Interviewer: The starting design is an antibody Fv against UPF0434 protein Mnod_1613 from Methylobacterium nodulans.

Target: MADMPSVEPTRIDPKLLELLVCPLTKGRLEYDSARQELISRSAKLAYPIRDGIPIMLPEEARPLAD

Starting design: VH: EVQLVESGAEVKKPGSSVKVSCKASGYTFLLFAIHWVRQAPGQGLEWMGGIFPFNGKTYYAQKFQGRVTITADESTSTAYMELSSLRSEDTAVYYCARNGLYNIYLIKVWGQGTTVTVSS VL: QSALTQPASVSGSLGQSVTISCTGTSSDVGNLKYVSWYQQHPGKAPNLMIYETTRLSGVSNRFSGSKSGNTASLTISGLQAEDEADYYCSSPGGGYTIVFGGGTKLTVL

Co-folded model of the target and the binder:
């Protein structure tokens, strides 16, 4: 994880990331700290994190481009 | 089985504080928000605030901002709500509740309620 | 005053249908996103019945939810005595806040 000067997006505890799964596929999620997203490669969706809260509703997710 | 068990009834004087506990079991505590909702006698439901244990973030209804403090202790799977500067109109049943899977707006599991009576 | 407006009371006879409305009255509850319906019997905690138009497991198909414009509706068909309760709608209120409607007392005649 690249360290940015003093201004960082809200970070999620890495241990919590291990417990979160995609609500559609139950697959692994990848944390994109720069975009503040939880990426489900298996569902091709990026779930937003808004104000430190994962919004893991498919209708709120950004579709991934291939 | 998912359960939320609240602490017992309280009788308080005006101007004091009350702290209600909410012990969670049957699920991974860090993954679900805990909400606090109160109901005065004969009145409707009133959302007070909530906490997201995985990052400790709290949100409060504007009406209670400055008087309510919501905390969580992961090691005991317990959430707390403290309301200060109590007034007689704070007499109510106080519920803790948990959201549904990955939907923070859906309040699916409720504690039994804690009666707080504020009287001289 | 709640930003979600419900009638204070509704009534119906056994076997009839009733509809309880929930209308958003501010921009904070604009399109009534993620509306939920709760049933509460006296002395009990609320019980989630409907999320949007989907019934929760174990909820009778006599209960249905719908939404049109800025109004969500809970319809209870084939009224039974045990349906007599208070009913609340709920919607996000901006940020991560939650708003409950003022509640509707259903009386079964």
């Amino acid at each position: 994880m690249a360290d940015m000067p003093s201004v960082e997006p809200t970070r999620i505890d890495p241990k919590l990331l291990e417990l979160l799964v995609c609500p559609l596929t139950k697959g692994r999620l990848e944390y994109d700290s720069a975009r503040q997203e939880l990426i489900s490669r298996s569902a091709k969706l990026a779930y937003p994190i808004r104000d430190g809260i994962p919004i893991m509703l498919p209708e709120e997710a950004r579709p991934l481009a291939d | 089985e998912v359960q939320l068990v609240e602490s017992g009834a309280e009788v308080k004087k005006p101007g004091s504080s009350v702290k209600v506990s909410c012990k969670a079991s049957g699920y991974t505590f860090l993954l679900f928000a805990i909400h606090w909702v109160r109901q005065a006698p004969g009145q409707g439901l009133e959302w007070m605030g909530g906490i997201f244990p995985f990052n400790g973030k709290t949100y409060y209804a504007q009406k209670f901002q400055g008087r309510v403090t919501i905390t969580a202790d992961e090691s005991t799977s317990t959430a707390y709500m403290e309301l200060s500067s109590l007034r007689s109109e704070d007499t109510a049943v106080y519920y803790c509740a948990r959201n549904g899977l990955y939907n923070i707006y859906l309040i699916k599991v409720w504690g039994q309620g804690t009666t707080v009576t504020v009287s001289s | 005053q709640s930003a979600l407006t419900q009638p204070a009371s509704v009534s119906g006879s056994l076997g009839q249908s009733v509809t309880i409305s929930c209308t958003g009255t501010s921009s904070d509850v604009g399109n009534l996103k993620y509306v939920s319906w709760y049933q509460q019997h006296p002395g009990k905690a609320p019980n989630l019945m409907i999320y949007e138009t989907t019934r929760l497991s174990g909820v009778s198909n006599r209960f249905s939810g719908s939404k049109s414009g800025n109004t969500a509706s809970l319809t209870i068909s084939g009224l039974q005595a045990e349906d007599e309760a208070d009913y609340y709608c709920s919607s996000p209120g901006g940020g991560y806040t939650i708003v409950f409607g003022g509640g509707t007392k259903l009386t079964v005649l």

How does it sit?

Designer: It has no reliable placement, so its contacts are unknown. All structures and outcomes here are computed rather than measured. H: and L: mark the binder's heavy and light chains, each numbered sequentially; target residues have no prefix.

Interviewer: The first trial is H:Leu31Phe + H:Phe54Asn + H:Asn55Thr + L:Tyr34Gly, across CDR-H1, H2 and L1. How well does it bind?

Designer: By prediction, less well than the start, which remains the baseline. Losing two aromatic rings while gaining only one may cost packing surface.

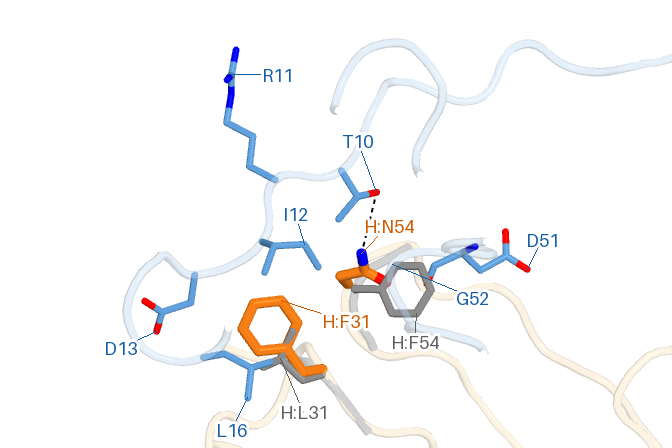
H:Leu31Phe and H:Phe54Asn near target Asp13, Leu16 and Asp51, with old side chains overlaid in gray, new ones orange and target residues blue. Throughout, dashed lines are the polar contacts of just the one model drawn; the discussion ignores those that don't recur across predictions.

Interviewer: Any binding penalty from H:Phe52Lys, in CDR-H2?

Designer: Yes, a predicted penalty. This position may prefer a hydrophobic ring to a charge.

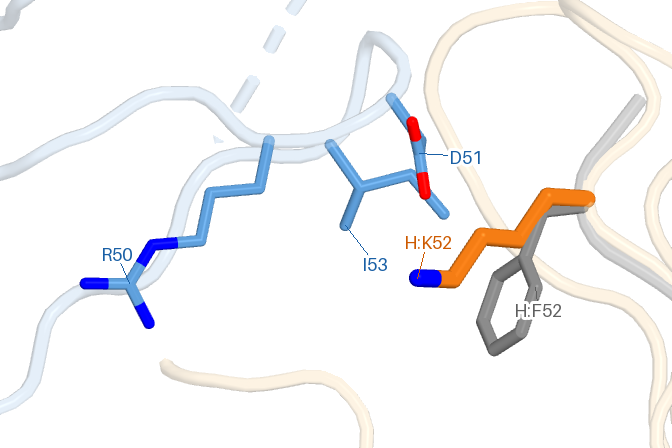
H:Phe52Lys overlaid near target Arg50, Asp51 and Ile53.

Interviewer: True or false: H:Thr58Ala + H:Asn103Tyr + H:Ile104Phe + L:Pro92Arg, in CDR-H2, H3 and L3, weakens binding.

Designer: True, it is predicted to weaken. Without a dependable pose, the cause is unclear.

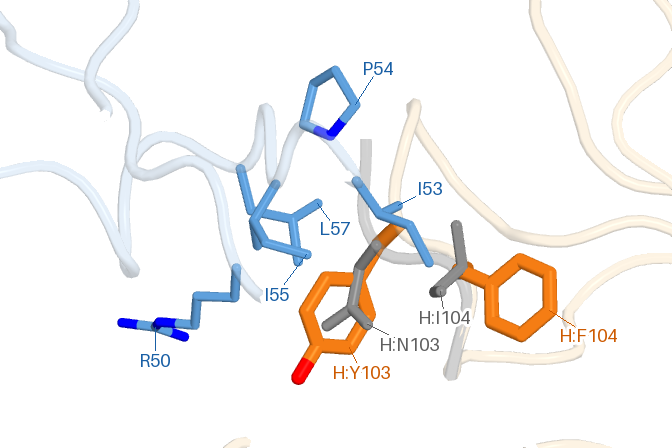
H:Asn103Tyr and H:Ile104Phe overlaid near target Ile53, Ile55 and Leu57.

Interviewer: Your verdict on H:Leu30Phe + H:Tyr102Leu, in CDR-H1 and H3: tighter, looser or the same?

Designer: Looser, as modelled. One loop gains a ring and the other loses one, and their effects can't be separated.

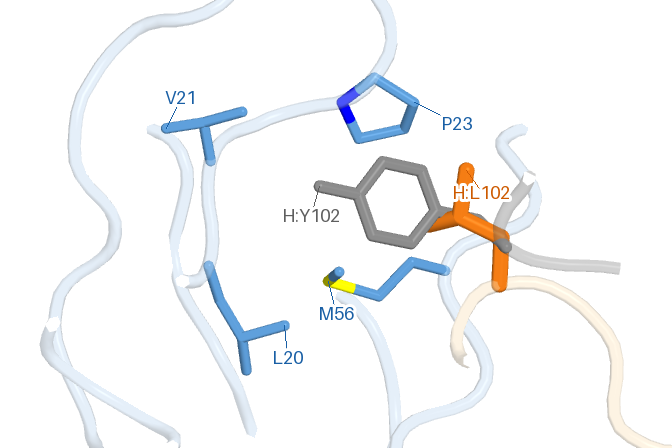
H:Tyr102Leu near target Leu20, Val21, Pro23 and Met56.

Interviewer: Does H:Asn103Ile + H:Ile104Phe improve or worsen binding?

Designer: It is expected to worsen it. This extra hydrophobic bulk in CDR-H3 leaves the placement unsettled.

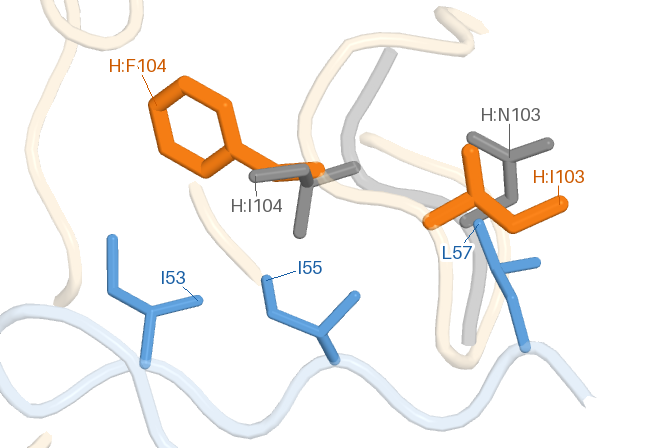
H:Asn103Ile and H:Ile104Phe near target Ile53, Ile55 and Leu57.

Interviewer: How does it bind after H:Ile34Leu + H:Asn103Arg + H:Ile104Phe + L:Pro92Arg, in CDR-H1, H3 and L3?

Designer: Less well, as predicted here. Replacing H:Asn103 alongside H:Ile104Phe has now lost in three combinations, though neither change is isolated.

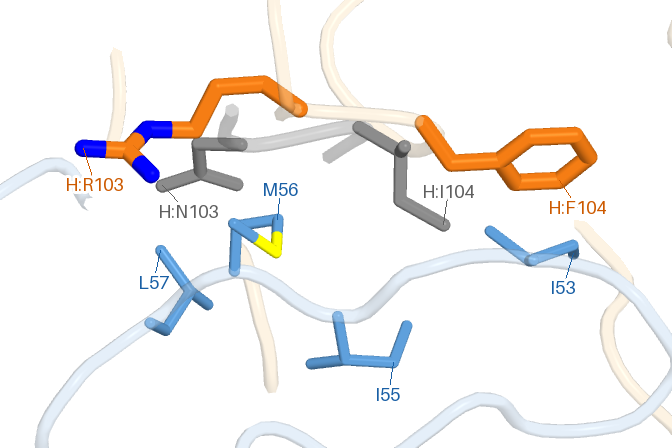
H:Asn103Arg and H:Ile104Phe near target Ile53, Ile55 and Leu57.

Interviewer: Any penalty from H:Phe52Trp + H:Tyr59Leu + H:Tyr102Ile + L:Tyr34Val, in CDR-H2, H3 and L1?

Designer: Yes, a computed one. Three tyrosines lose their rings and hydroxyls, which may matter, but the pose stays uncertain.

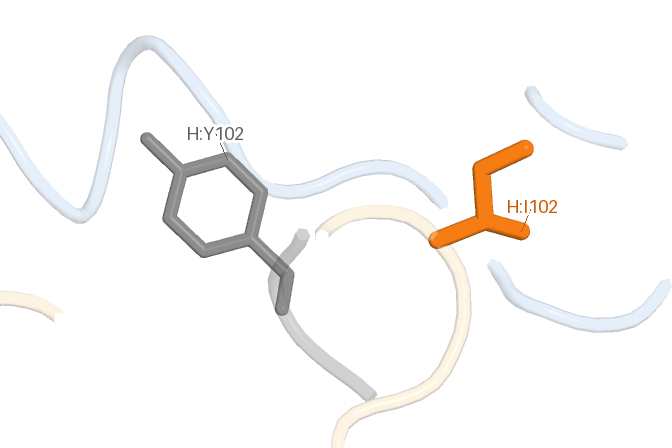
H:Tyr102Ile overlaid, with no target residue close enough to draw.

Interviewer: True or false: L:Tyr96Arg, in CDR-L3, makes a weaker binder.

Designer: True, by prediction. A flexible, charged side chain may be a poor substitute for the ring.

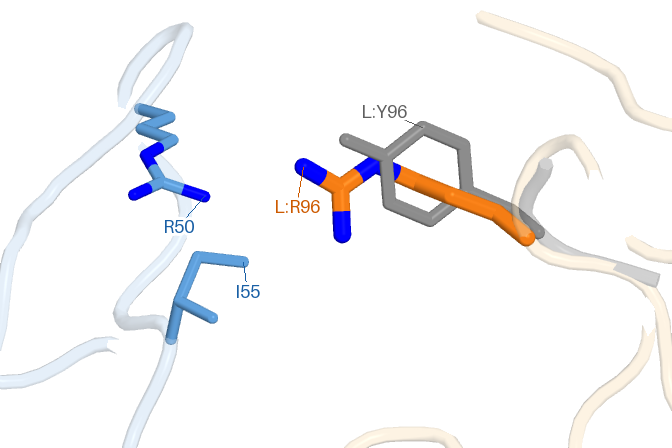
L:Tyr96Arg overlaid near target Arg50 and Ile55.

Interviewer: And L:Tyr96Phe: tighter, looser or the same?

Designer: Tighter, as modelled, and it becomes the baseline. A definite pose emerges, with L:Phe96 against target Arg50, Asp51, Ile53 and Ile55. Only a hydroxyl is removed, so the isoleucine patch probably prefers a nonpolar ring to either tyrosine's polar tip or arginine's charge.

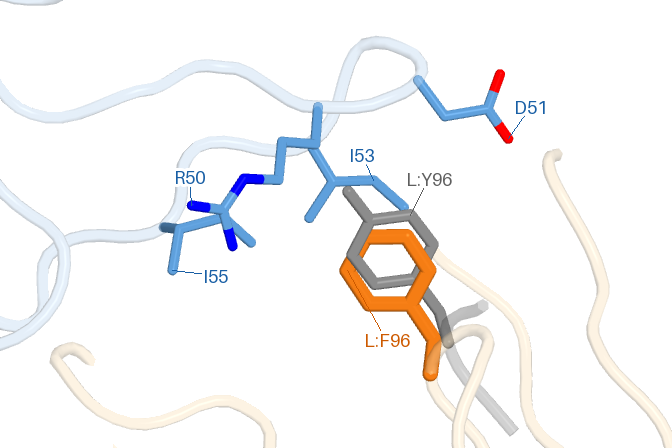
L:Tyr96Phe near target Arg50, Asp51, Ile53 and Ile55.

Interviewer: Does H:Leu31Ile + L:Phe96Tyr improve or worsen binding?

Designer: H:Leu31 rests on target Leu16, Leu19 and Leu20, and L:Phe96 on that isoleucine patch. The pair worsens predicted binding. H:Ile31 keeps the same partners, while L:Tyr96 trades its packing for a hydrogen bond to the target's Arg50 backbone, and CDR-H2 contacts shift. The restored hydroxyl is the likely cause, given the previous trial.

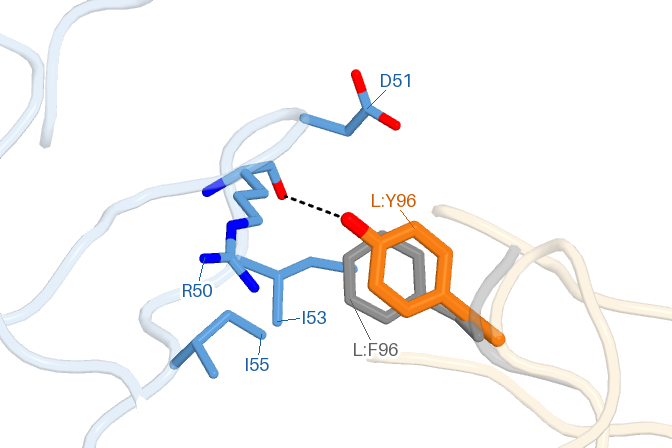
L:Phe96Tyr near target Arg50, Asp51, Ile53 and Ile55.

Interviewer: How well does it bind after H:Leu30Phe + L:Gly95Asn?

Designer: H:Leu30 only grazes target Asp13, Lys15 and Leu16, and L:Gly95 has no lasting contact. The edited design is predicted to bind better, and both edits join the baseline. H:Phe30 settles against those same residues, while L:Asn95 stays uninvolved. The larger ring plausibly reaches the target's helix better, though it isn't tested alone.

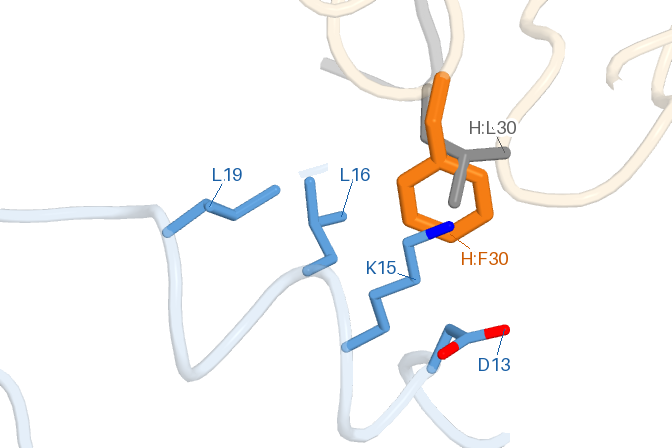
H:Leu30Phe near target Asp13, Lys15 and Leu16.

Interviewer: Any penalty from H:Phe30Leu + H:Thr58Ala + H:Ile104Pro + H:Tyr105Gly?

Designer: H:Phe30 covers that helix site, H:Thr58 has no steady partner, H:Ile104 brushes target Ile53 and Ile55, and H:Tyr105 leans on Leu57. Yes, a large predicted penalty. H:Leu30 retains only Leu16, and H:Gly105 loses Leu57. The salt bridge from L:Lys33 to Glu60 also goes. H:Pro104 meets Ile55 and CDR-H2 gains contacts, but losing two rings and perhaps reshaping CDR-H3 seems to outweigh that.

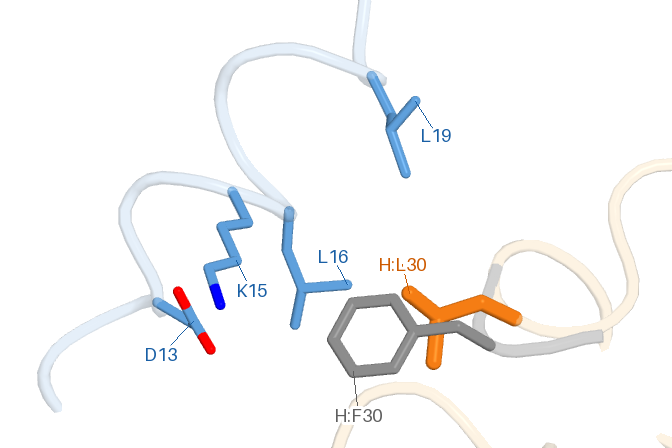
H:Phe30Leu near target Asp13, Lys15 and Leu16.

Interviewer: True or false: H:Tyr102Leu + L:Leu56Gln weakens binding.

Designer: H:Tyr102 lies against target Val21, Pro23 and Met56 and hydrogen-bonds to the Val21 backbone; L:Leu56, in CDR-L2, has no stable contact. True, though the predicted loss is slight. H:Leu102 keeps Pro23 and Met56 but loses Val21, and the light chain's salt bridge and packing with Glu60 go. H:Asn55 gains a hydrogen bond to the Gly52 backbone. Leucine apparently replaces much of tyrosine's packing but cannot supply a hydroxyl.

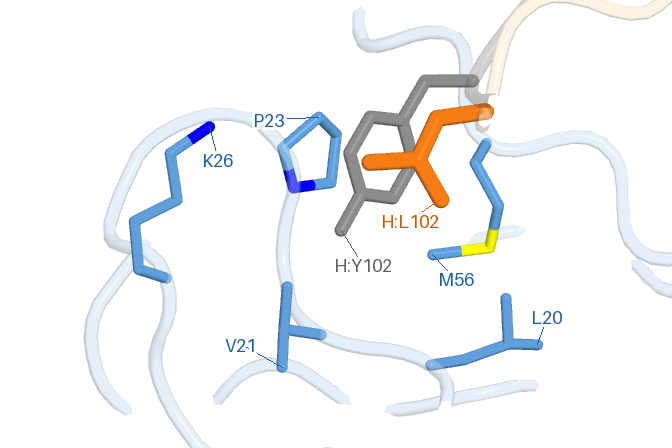
H:Tyr102Leu near target Val21, Pro23 and Met56.

Interviewer: Your verdict on L:Tyr34Phe + L:Phe96Leu: tighter, looser or the same?

Designer: L:Tyr34 touches target Leu57, Glu59 and Glu60, hydrogen-bonding to the last; L:Phe96 covers Arg50, Ile53 and Ile55. Looser, by prediction. L:Phe34 keeps the packing without the bond, and L:Leu96 only skims its patch. Either loss could be responsible, despite a new hydrogen bond from H:Lys57 to Thr10.

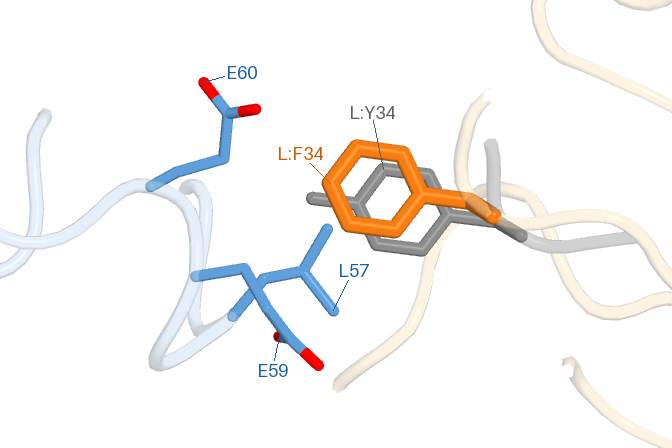
L:Tyr34Phe near target Leu57, Glu59 and Glu60.

Interviewer: Does H:Pro53Ile + H:Gly100Asp + H:Lys108Asp + L:Leu56Gln improve or worsen binding?

Designer: These positions, in CDR-H2, H3 and L2, make no persistent target contact. The set improves predicted binding and becomes the baseline. The new residues don't engage the target either, so contacts don't explain the gain. Loop shape or overall charge might contribute.

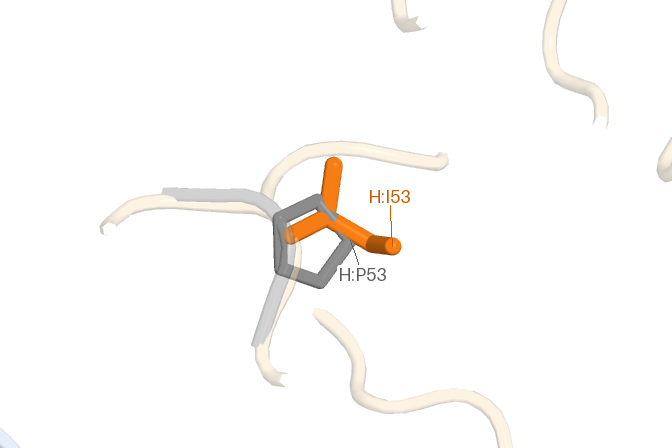
H:Pro53Ile, with no target residue close enough to draw.

Interviewer: How does it bind after H:Phe30Trp + H:Lys57Asn + H:Ile104Tyr + L:Tyr34Arg?

Designer: H:Phe30 lies on target Asp13, Lys15 and Leu16, H:Lys57 forms a salt bridge with Asp51, H:Ile104 meets Ile53, and L:Tyr34 holds Leu57 and Glu60. The edited design is expected to bind far less well. H:Trp30 keeps its partners, but H:Asn57 exchanges the bridge for a backbone hydrogen bond, H:Tyr104 moves to Ile55, and L:Arg34 turns to Pro58 and a bridge with Glu59. Among other shifts, framework H:Glu74 loses its bridge to Lys15. The new contacts seem not to repay the disrupted ones, though no single edit can be blamed.

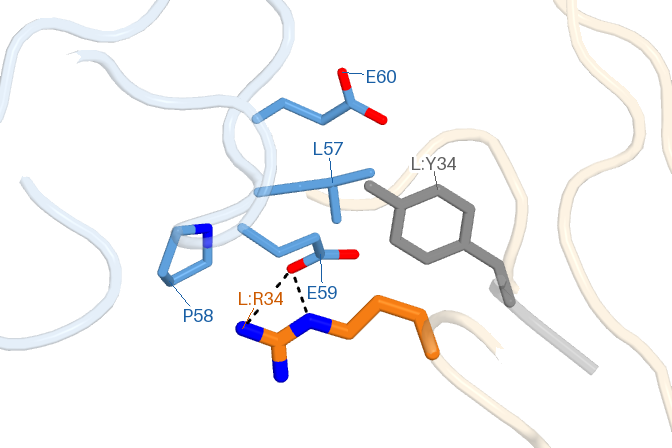
L:Tyr34Arg near target Leu57, Pro58, Glu59 and Glu60.

Interviewer: Which design comes out best overall?

Designer: The one carrying H:Leu30Phe + H:Pro53Ile + H:Gly100Asp + H:Lys108Asp + L:Leu56Gln + L:Gly95Asn + L:Tyr96Phe. It is predicted to bind far better than the start, with moderate confidence in its interface.

Final design: VH: EVQLVESGAEVKKPGSSVKVSCKASGYTFFLFAIHWVRQAPGQGLEWMGGIFIFNGKTYYAQKFQGRVTITADESTSTAYMELSSLRSEDTAVYYCARNDLYNIYLIDVWGQGTTVTVSS VL: QSALTQPASVSGSLGQSVTISCTGTSSDVGNLKYVSWYQQHPGKAPNLMIYETTRQSGVSNRFSGSKSGNTASLTISGLQAEDEADYYCSSPGGNFTIVFGGGTKLTVL

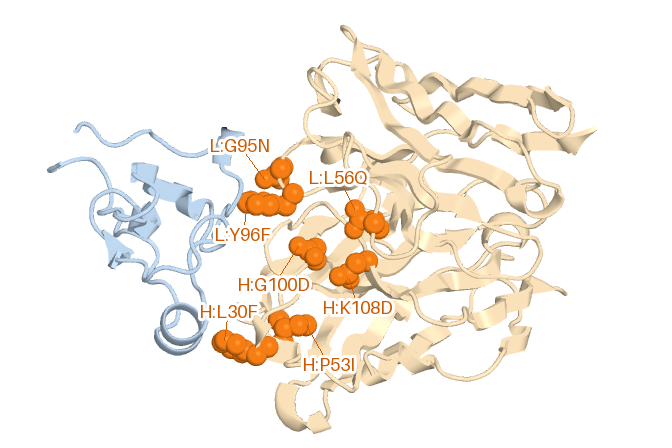
The final complex, with the target pale blue, the binder pale orange and side chains that differ from the start as orange spheres.

Interviewer: What does this target want from a binder?

Designer: The predictions favor aromatic rings on its hydrophobic patches, with polar partners for the charges nearby. The clearest case is L:Phe96 on target Ile53 and Ile55. H:Phe30 appears to suit the helix around Leu16, with H:Leu31 beside it on Leu19. H:Phe52, H:Phe54 and H:Ile104 gather around Ile53, while H:Asn103 and H:Tyr105 cover Leu57.

Tyrosine seems to fit where it can both pack and hydrogen-bond: H:Tyr102 bonds to the Val21 backbone, L:Tyr34 to Glu60 and H:Tyr59 to Asp51. Modelled salt bridges join H:Lys57 to Asp51, L:Lys33 to Glu60 and H:Glu74 to Lys15.

The predictions disfavor tyrosine or arginine in place of L:Phe96, and lysine in place of H:Phe52. Less certainly, because those edits come in groups, they argue against shrinking the contacting rings, replacing H:Ile104 with an aromatic, or giving up the polar links to Asp51 and Glu60.